# A minibinder against a deazaflavin-dependent oxidoreductase

The target, a nitroreductase family deazaflavin-dependent oxidoreductase from Actinomycetes: MTSEADWREMAARAIEDIRAAPVQPYREGVPARRVVRVDGRRTGRPRPFGINVTRVGGRLYLCSSIRRRDWVRNLLAAGRCTIERDGPDGTDTDYSAVLVEGTEAAEVLATYLPQAGFEDPELPFAVDASIAEIAPHTTTTAVFRLAPR

The starting minibinder, 93 residues long: GRTFYLPLGGSNEAIKVEEIGKNRYRLQFPDGAVYVLDADGKSDEEIRKELKKIFQEAMKEARKKSSKKERANLFDPFDALDLINDILEFIRR

The predicted pose of the binder on its target:
Amino acid sequence: MTSEADWREMAARAIEDIRAAPVQPYREGVPARRVVRVDGRRTGRPRPFGINVTRVGGRLYLCSSIRRRDWVRNLLAAGRCTIERDGPDGTDTDYSAVLVEGTEAAEVLATYLPQAGFEDPELPFAVDASIAEIAPHTTTTAVFRLAPR
Amino acid sequence: GRTFYLPLGGSNEAIKVEEIGKNRYRLQFPDGAVYVLDADGKSDEEIRKELKKIFQEAMKEARKKSSKKERANLFDPFDALDLINDILEFIRR
Repeated sequence: MTSEADWREMAARAIEDIRAAPVQPYREGVPARRVVRVDGRRTGRPRPFGINVTRVGGRLYLCSSIRRRDWVRNLLAAGRCTIERDGPDGTDTDYSAVLVEGTEAAEVLATYLPQAGFEDPELPFAVDASIAEIAPHTTTTAVFRLAPR
Repeated sequence: GRTFYLPLGGSNEAIKVEEIGKNRYRLQFPDGAVYVLDADGKSDEEIRKELKKIFQEAMKEARKKSSKKERANLFDPFDALDLINDILEFIRR
């Protein structure tokens, strides 16, 4: 049994655990763990993953500290994703996804990071940084604004 | 013992958290690194501090192993505190 196959099975179990849990309602500024699907940029096939979705100012966002992550690259290429059980009666909802920068991205990160973020010397700002401190560094991170399709 | 699989945001990987004794937990990261948390007699704040140290060490070790790409980053620091809090909830359940 290879270690790669073991990790994929463990990740699949983790996704099933999210699917089995009650859906956490969105609350302003509070991360909610979801299963998100994005088409793979090379295969075109949907790739599910677990990630925090955060509502800020009535809008939903996904965040990444770097842009070279596979899900970020896939989302940039696809411009859309599906969030499981995010619609009425537990239906899946399709979203367009647009990369945002500057003040909007900084506002999201300043709300999100104190609750979920972790200090790391490779980050361009502290997890408790102000909007003004974050805004100039939003070209190396990713913040996607989601809108229902 | 109880087992908890914590998905890493945006990847097909997870951290395995396994109860290996009374108030003792094994954390296994996708690169194969293993850490033990002894939660016995500790407050939530103390456990959170130890988990932060484990996650810091796990990321440092992963970065040493690979000069290449996102696979050397086991988790996104943007959501790592949330992952740590999920582990704490599992421990206290």

The target site included an N-terminal helix (Trp7, Met10), strands (Arg33, Gly50, Asn52), a polar loop (Ser65, Arg68, Arg69) and a hydrophobic pocket (Leu109, Leu113, Leu123, Phe125) beside the Phe118 loop.

All structures and changes in binding here were predicted, not measured. Each variant was built on the best design so far, called the reference, and compared with it. Swaps always name binder residues.

## The N-terminal helix and the polar loop

E13R+R71D changed the binder's loop residue Glu13, which grazed target Ala11, and Arg71 in helix 2, which had no steady partner. Under these swaps, predicted affinity went up, and the variant became the reference. Binder Arg13 formed a salt bridge with target Glu4 and lay against Trp7, while Asp71 only brushed target Arg68. Binder Asp79 also gained hydrogen bonds to target Asn52 and Tyr112. Arginine plausibly suited the neighbouring acid and aromatic ring, although neither swap was tested alone.

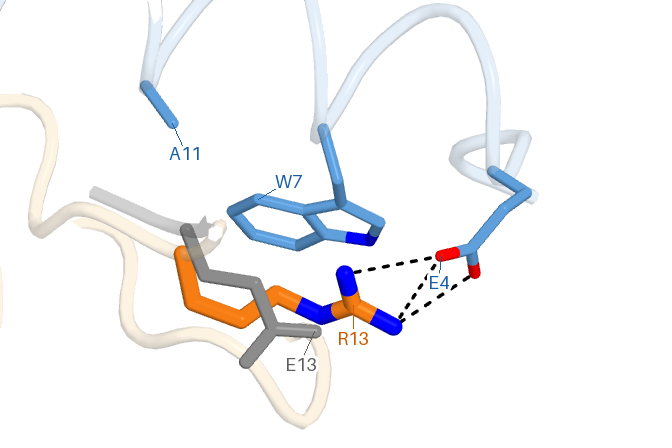
E13R with target Glu4, Trp7 and Ala11, showing the old side chain in gray, the new in orange and target residues in blue. Dashes in these pictures mark polar contacts in a single prediction; only those that persist from model to model count as bonds in the text.

In A14D+D71E+D76E+D82I, binder Ala14 had rested on target Met10, and Asp71 near target Arg68. Loop residue Asp76 had bonded to target Ser65 and Arg69, and Asp82 in helix 3 to target Arg33, Asn52 and Ala116. Relative to the reference, the modelled interaction became far weaker. No reliable pose emerged, so disruption of the two aspartates' polar bonds was only a likely cause.

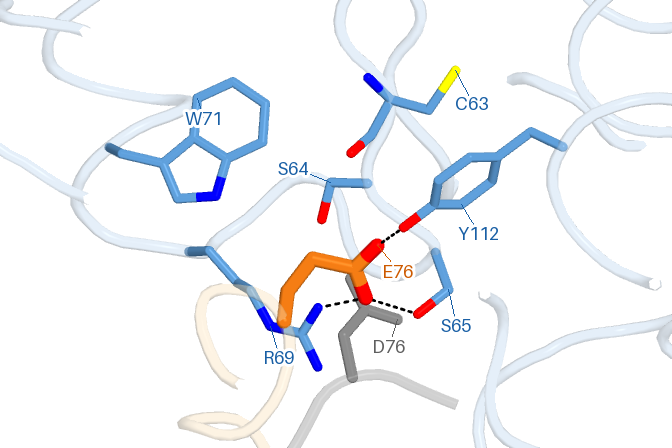
D76E with target Ser64, Ser65 and Arg69.

N12P+D71R replaced the binder's loop residue Asn12, which skimmed the target's N-terminal helix, and Asp71, near target Arg68. As for this pair, the binder was predicted to bind about as well as before, and the reference stayed. Pro12 remained peripheral, while Arg71 formed a salt bridge with target Glu122. That restoring arginine cost nothing evident suggested E13R had driven the earlier gain.

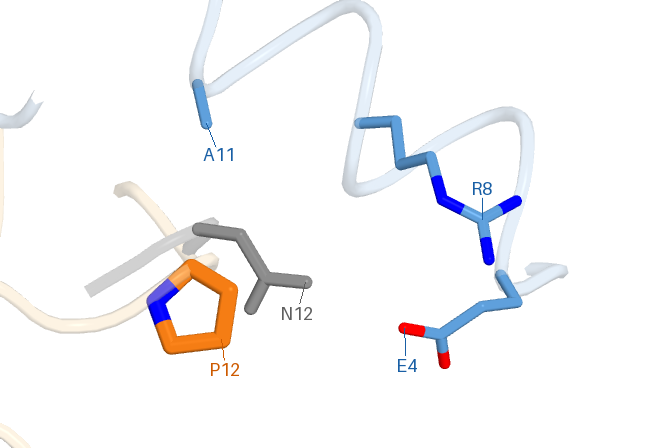
N12P with target Glu4, Arg8 and Ala11.

## The hydrophobic pocket and its rim

N12P+F78M combined the same peripheral swap with a change to binder Phe78, a loop residue seated among target Leu109, Leu113, Leu123 and Phe125. Against the target, this variant was predicted to perform far worse than the reference. Met78 entered the pocket but missed target Leu123, Phe125 and Thr141, and binder Arg13 lost its salt bridge. Since Pro12 had been tolerated, methionine was the likelier culprit, its flexible chain filling less space than a ring.

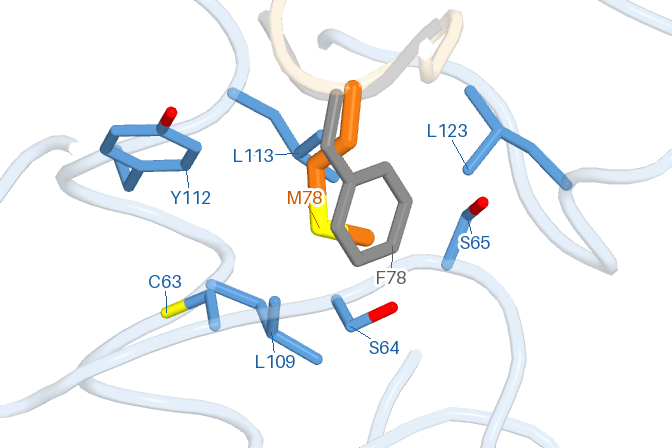
F78M with target Leu109, Tyr112, Leu113 and Leu123.

A14M+F78L altered binder Ala14, on target Met10, and the pocket residue Phe78. The computed outcome for engagement of the target was a large loss, with no dependable pose. Leucine may have been too short for the pocket, though Met14 could also have crowded the target helix.

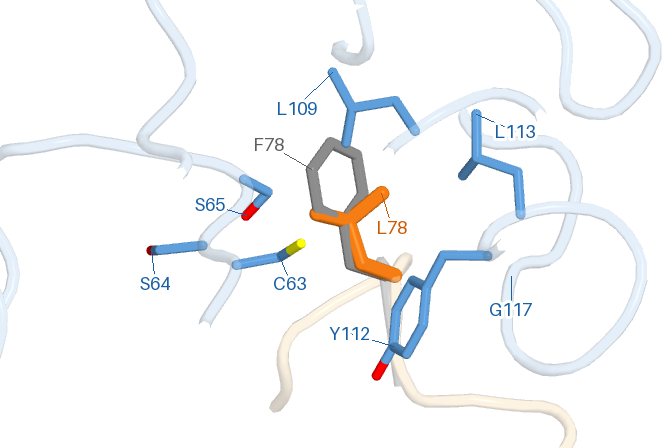
F78L with target Leu109, Tyr112 and Leu113.

In F29V+R63N+E70Q+D76E, the binder's strand residue Phe29 had grazed target Trp7. Binder Arg63, Glu70 and Asp76 had formed salt bridges with target Asp120, Arg68 and Arg69, respectively. When it came to these swaps, predicted binding got much worse, and the binder could not be placed with confidence. Two bridging charges were gone, and glutamate's extra carbon may have misplaced the third.

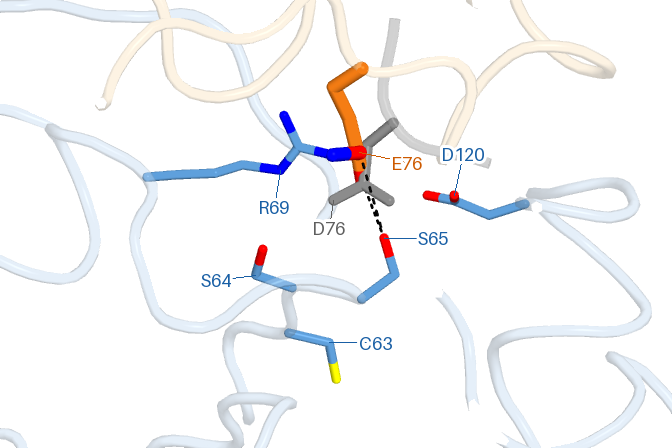
D76E with target Ser65, Arg69 and Asp120.

N12D+Q56R+D76Q+A80Y changed the binder's peripheral Asn12, the helical Gln56 and Ala80 that lay against target Phe118, and Asp76, partner of target Ser65 and Arg69. Under these swaps, expected affinity fell sharply, leaving no trustworthy pose. Glutamine's lack of charge and crowding around target Phe118 were both possible causes.

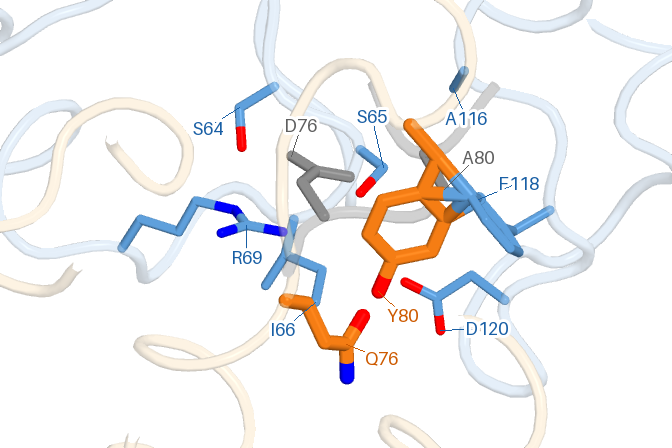
D76Q+A80Y with target Ser65, Arg69, Ala116 and Phe118.

## The binder's strands and the loop after helix 2

P7A+Q28L replaced binder Pro7, in a loop against target Ala14, and Gln28 on strand 3, which lightly touched target Thr2 and Met10. Relative to the reference, the modelled interaction became stronger, and both swaps were kept. Leu28 packed against target Trp7 and Met10, a nonpolar patch suited to leucine. Ala7 touched little, but binder Gly9 gained a backbone hydrogen bond to target Gly50, perhaps because removing proline freed the loop. Either swap could have helped.

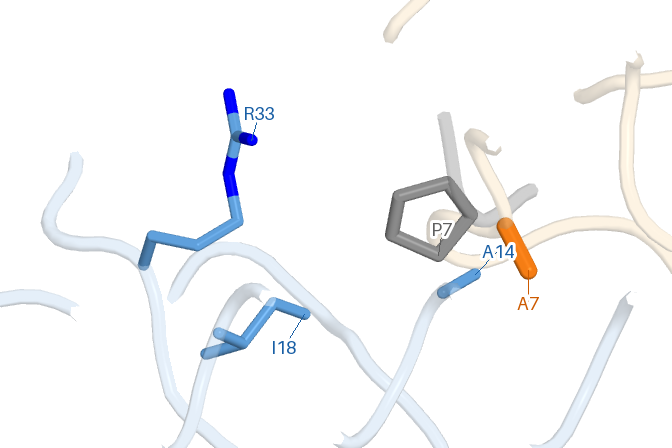
P7A with target Ala14, Ile18 and Arg33.

In F4L+Q56A+D71S+D79N, binder Phe4 had skimmed target Asp17, and Gln56 had leaned on target Phe118. Asp71 by now formed a salt bridge with target Arg68, while Asp79 hydrogen-bonded to target Asn52 and Tyr112. As for this set, the binder ended up with better predicted binding, and all four swaps were carried forward.

Ala56 still met target Phe118, but Leu4 and Ser71 had no steady partners, and Asn79 lost the hydrogen bonds. These contacts did not explain the gain. Helix 2 may have settled closer, since binder Ala72 and Asn73 newly packed against target Arg69.

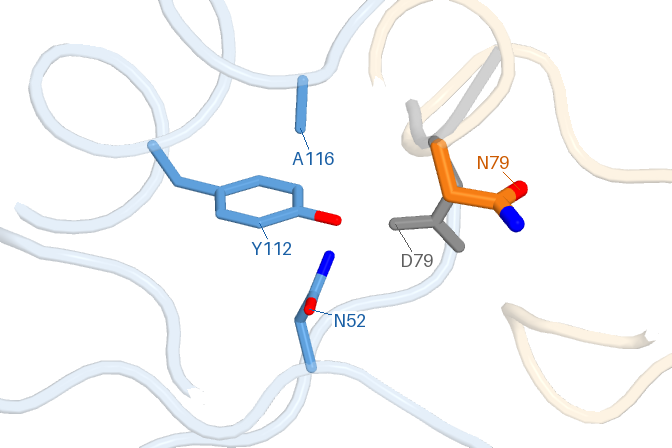
D79N with target Asn52, Tyr112 and Ala116.

A7P+F29D+F75L+F78Y changed binder Ala7 and Phe29, both in light contact with the target's N-terminal helix, Phe75, whose backbone bonded to target Arg69, and Phe78 in the pocket. Against the target, the variant performed far worse than the reference in the prediction, which gave no credible pose. Burying tyrosine's hydroxyl may have been costly, or Asp29 may have destabilized the binder's sheet.

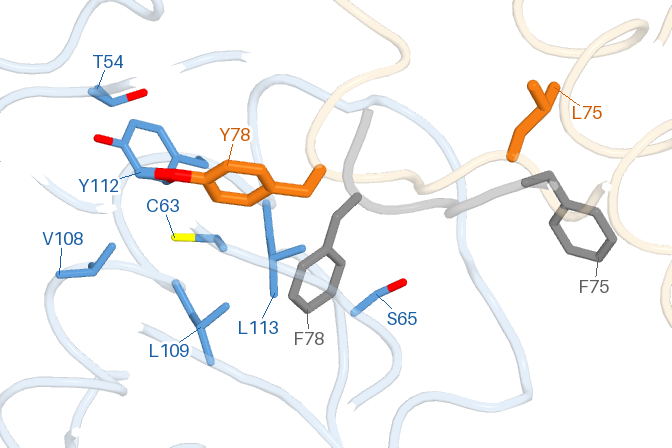
F78Y+F75L with target Cys63, Leu109, Tyr112 and Leu113.

## The Phe118 loop and the flanks of the site

K52Y+N73W replaced binder Lys52, against target Phe118, and Asn73, which lay on target Arg69 and hydrogen-bonded to Asp70. The predicted outcome for engagement was a large loss. Tyr52 kept its contact, but Trp73 only grazed target Arg69, and binder Leu8 came away from target Arg33, Gly50 and Ile51. The bulky indole probably could not reproduce the small amide's hydrogen bonds.

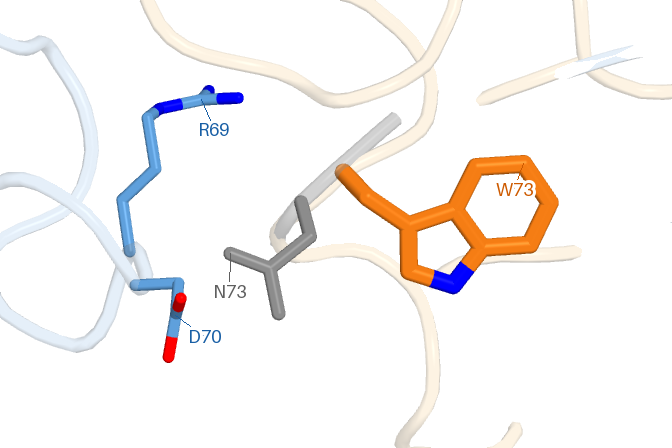
N73W with target Arg69 and Asp70.

In Y5I+P30L+K69N+L81I, binder Tyr5 had covered target Met10, Arg13 and Ala14, and Pro30 had brushed target Trp7. Lys69 had sat near the like-charged target Arg73, and Leu81 on target Ala116 and Gly117. When it came to this combination, computed binding got much worse. Leu30 packed against target Trp7, Asn69 removed the like-charge pairing, and Ile81 traded target Gly117 for Phe118. Ile5, however, reached only target Met10, which binder Leu28 no longer covered. Thinner packing on that helix may have contributed.

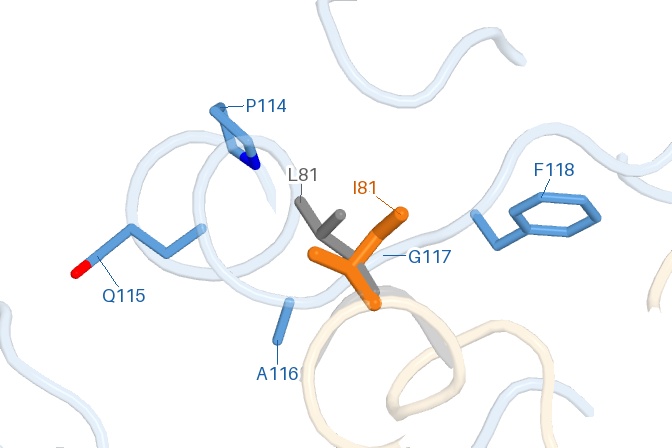
L81I with target Ala116, Gly117 and Phe118.

L6Y+P30V changed binder Leu6 and Pro30, in glancing contact with target Ala14 and Trp7, respectively. Under this pair, predicted affinity dropped steeply. Tyr6 reached target Arg33 and Val30 met target Trp7, but binder Leu8 and Arg13 lost their packing on those same residues. The new side chains seemed to displace existing contacts.

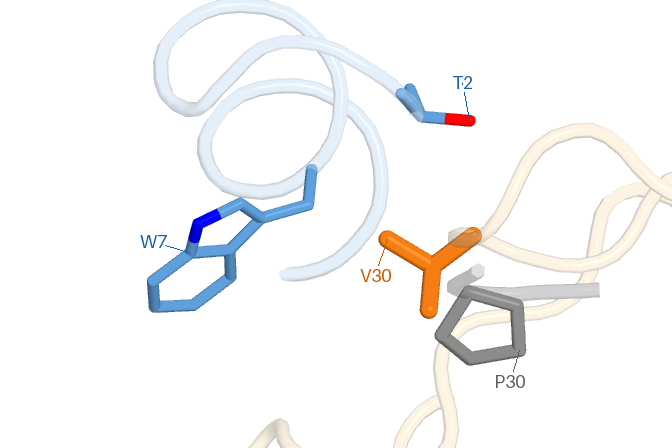
P30V with target Thr2 and Trp7.

F55G+P77I replaced binder Phe55, in helix 1 against target Phe118, and Pro77, which made a backbone hydrogen bond with that residue and rested on target Asp120 and Leu123. Relative to the reference, the modelled interaction became far weaker. Gly55 hardly reached target Phe118, and Ile77 lay along the target loop without the hydrogen bond or the Leu123 contact. Both swaps probably also loosened the binder's backbone.

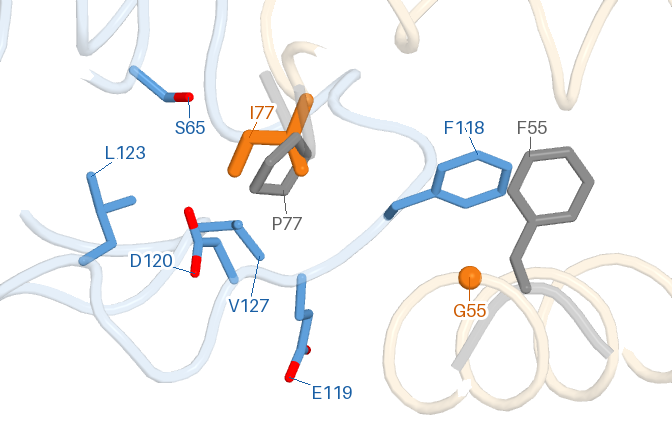
P77I+F55G with target Phe118, Glu119, Asp120 and Leu123.

Y5E+K68M altered binder Tyr5, spread across target Met10, Arg13 and Ala14, and Lys68, which skimmed target Arg68. As for these swaps, the binder was expected to bind far worse. Met68 stayed peripheral, while Glu5 kept target Met10 and formed a salt bridge with target Arg13. The pose shifted and binder Leu8 lost its packing, suggesting that a charge pair could not replace the ring's broad surface.

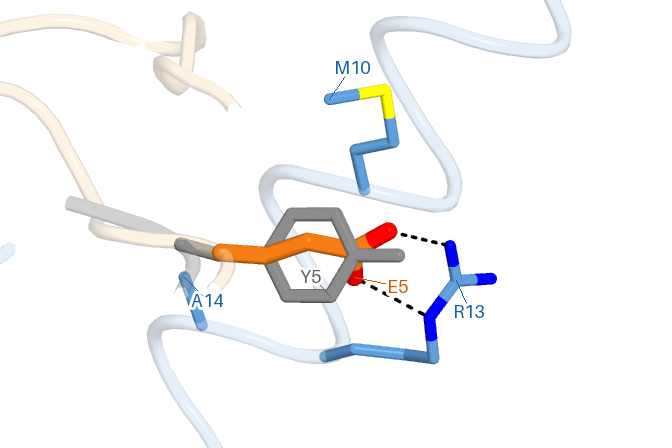
Y5E with target Met10, Arg13 and Ala14.

## The whole interface

The best design carried F4L+P7A+E13R+Q28L+Q56A+R71S+D79N and was predicted to bind far better than the start, with a confidently modelled interface.

Its sequence: GRTLYLALGGSNRAIKVEEIGKNRYRLLFPDGAVYVLDADGKSDEEIRKELKKIFAEAMKEARKKSSKKESANLFDPFNALDLINDILEFIRR

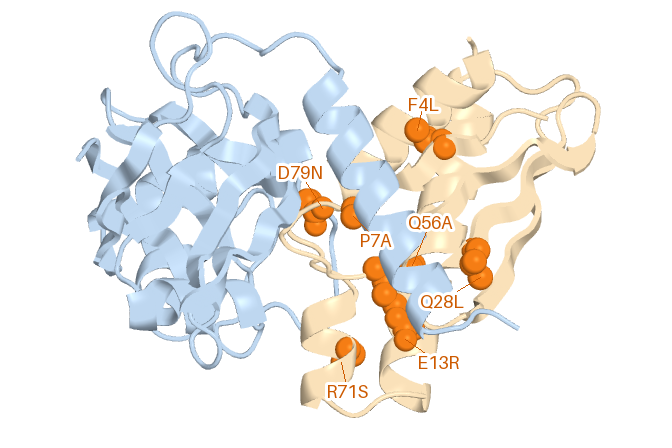
The final complex, with the target pale blue, the binder pale orange and side chains that differ from the start as orange spheres.

At the centre of the site, the predictions favored a binder with phenylalanine at 78 to fill the pocket, proline at 77 and a short acid at 76 for target Ser65 and Arg69. Binder Phe55 and a small Ala80 flanked target Phe118, Leu81 lay on target Ala116, and Asp82 and Asp86 paired with target Arg33. Further out, they favored the amide of Asn73 at target Asp70, and aromatic Tyr5, cationic Arg13 and nonpolar Leu28 facing the target's N-terminal helix.

Because swaps came in groups, each preference remained an inference. With that caution, the predictions argued against replacing binder residues 76 to 78, removing the rings at 5 and 55, or adding bulk at 6, 30 and 73, where larger side chains came with the loss of established contacts.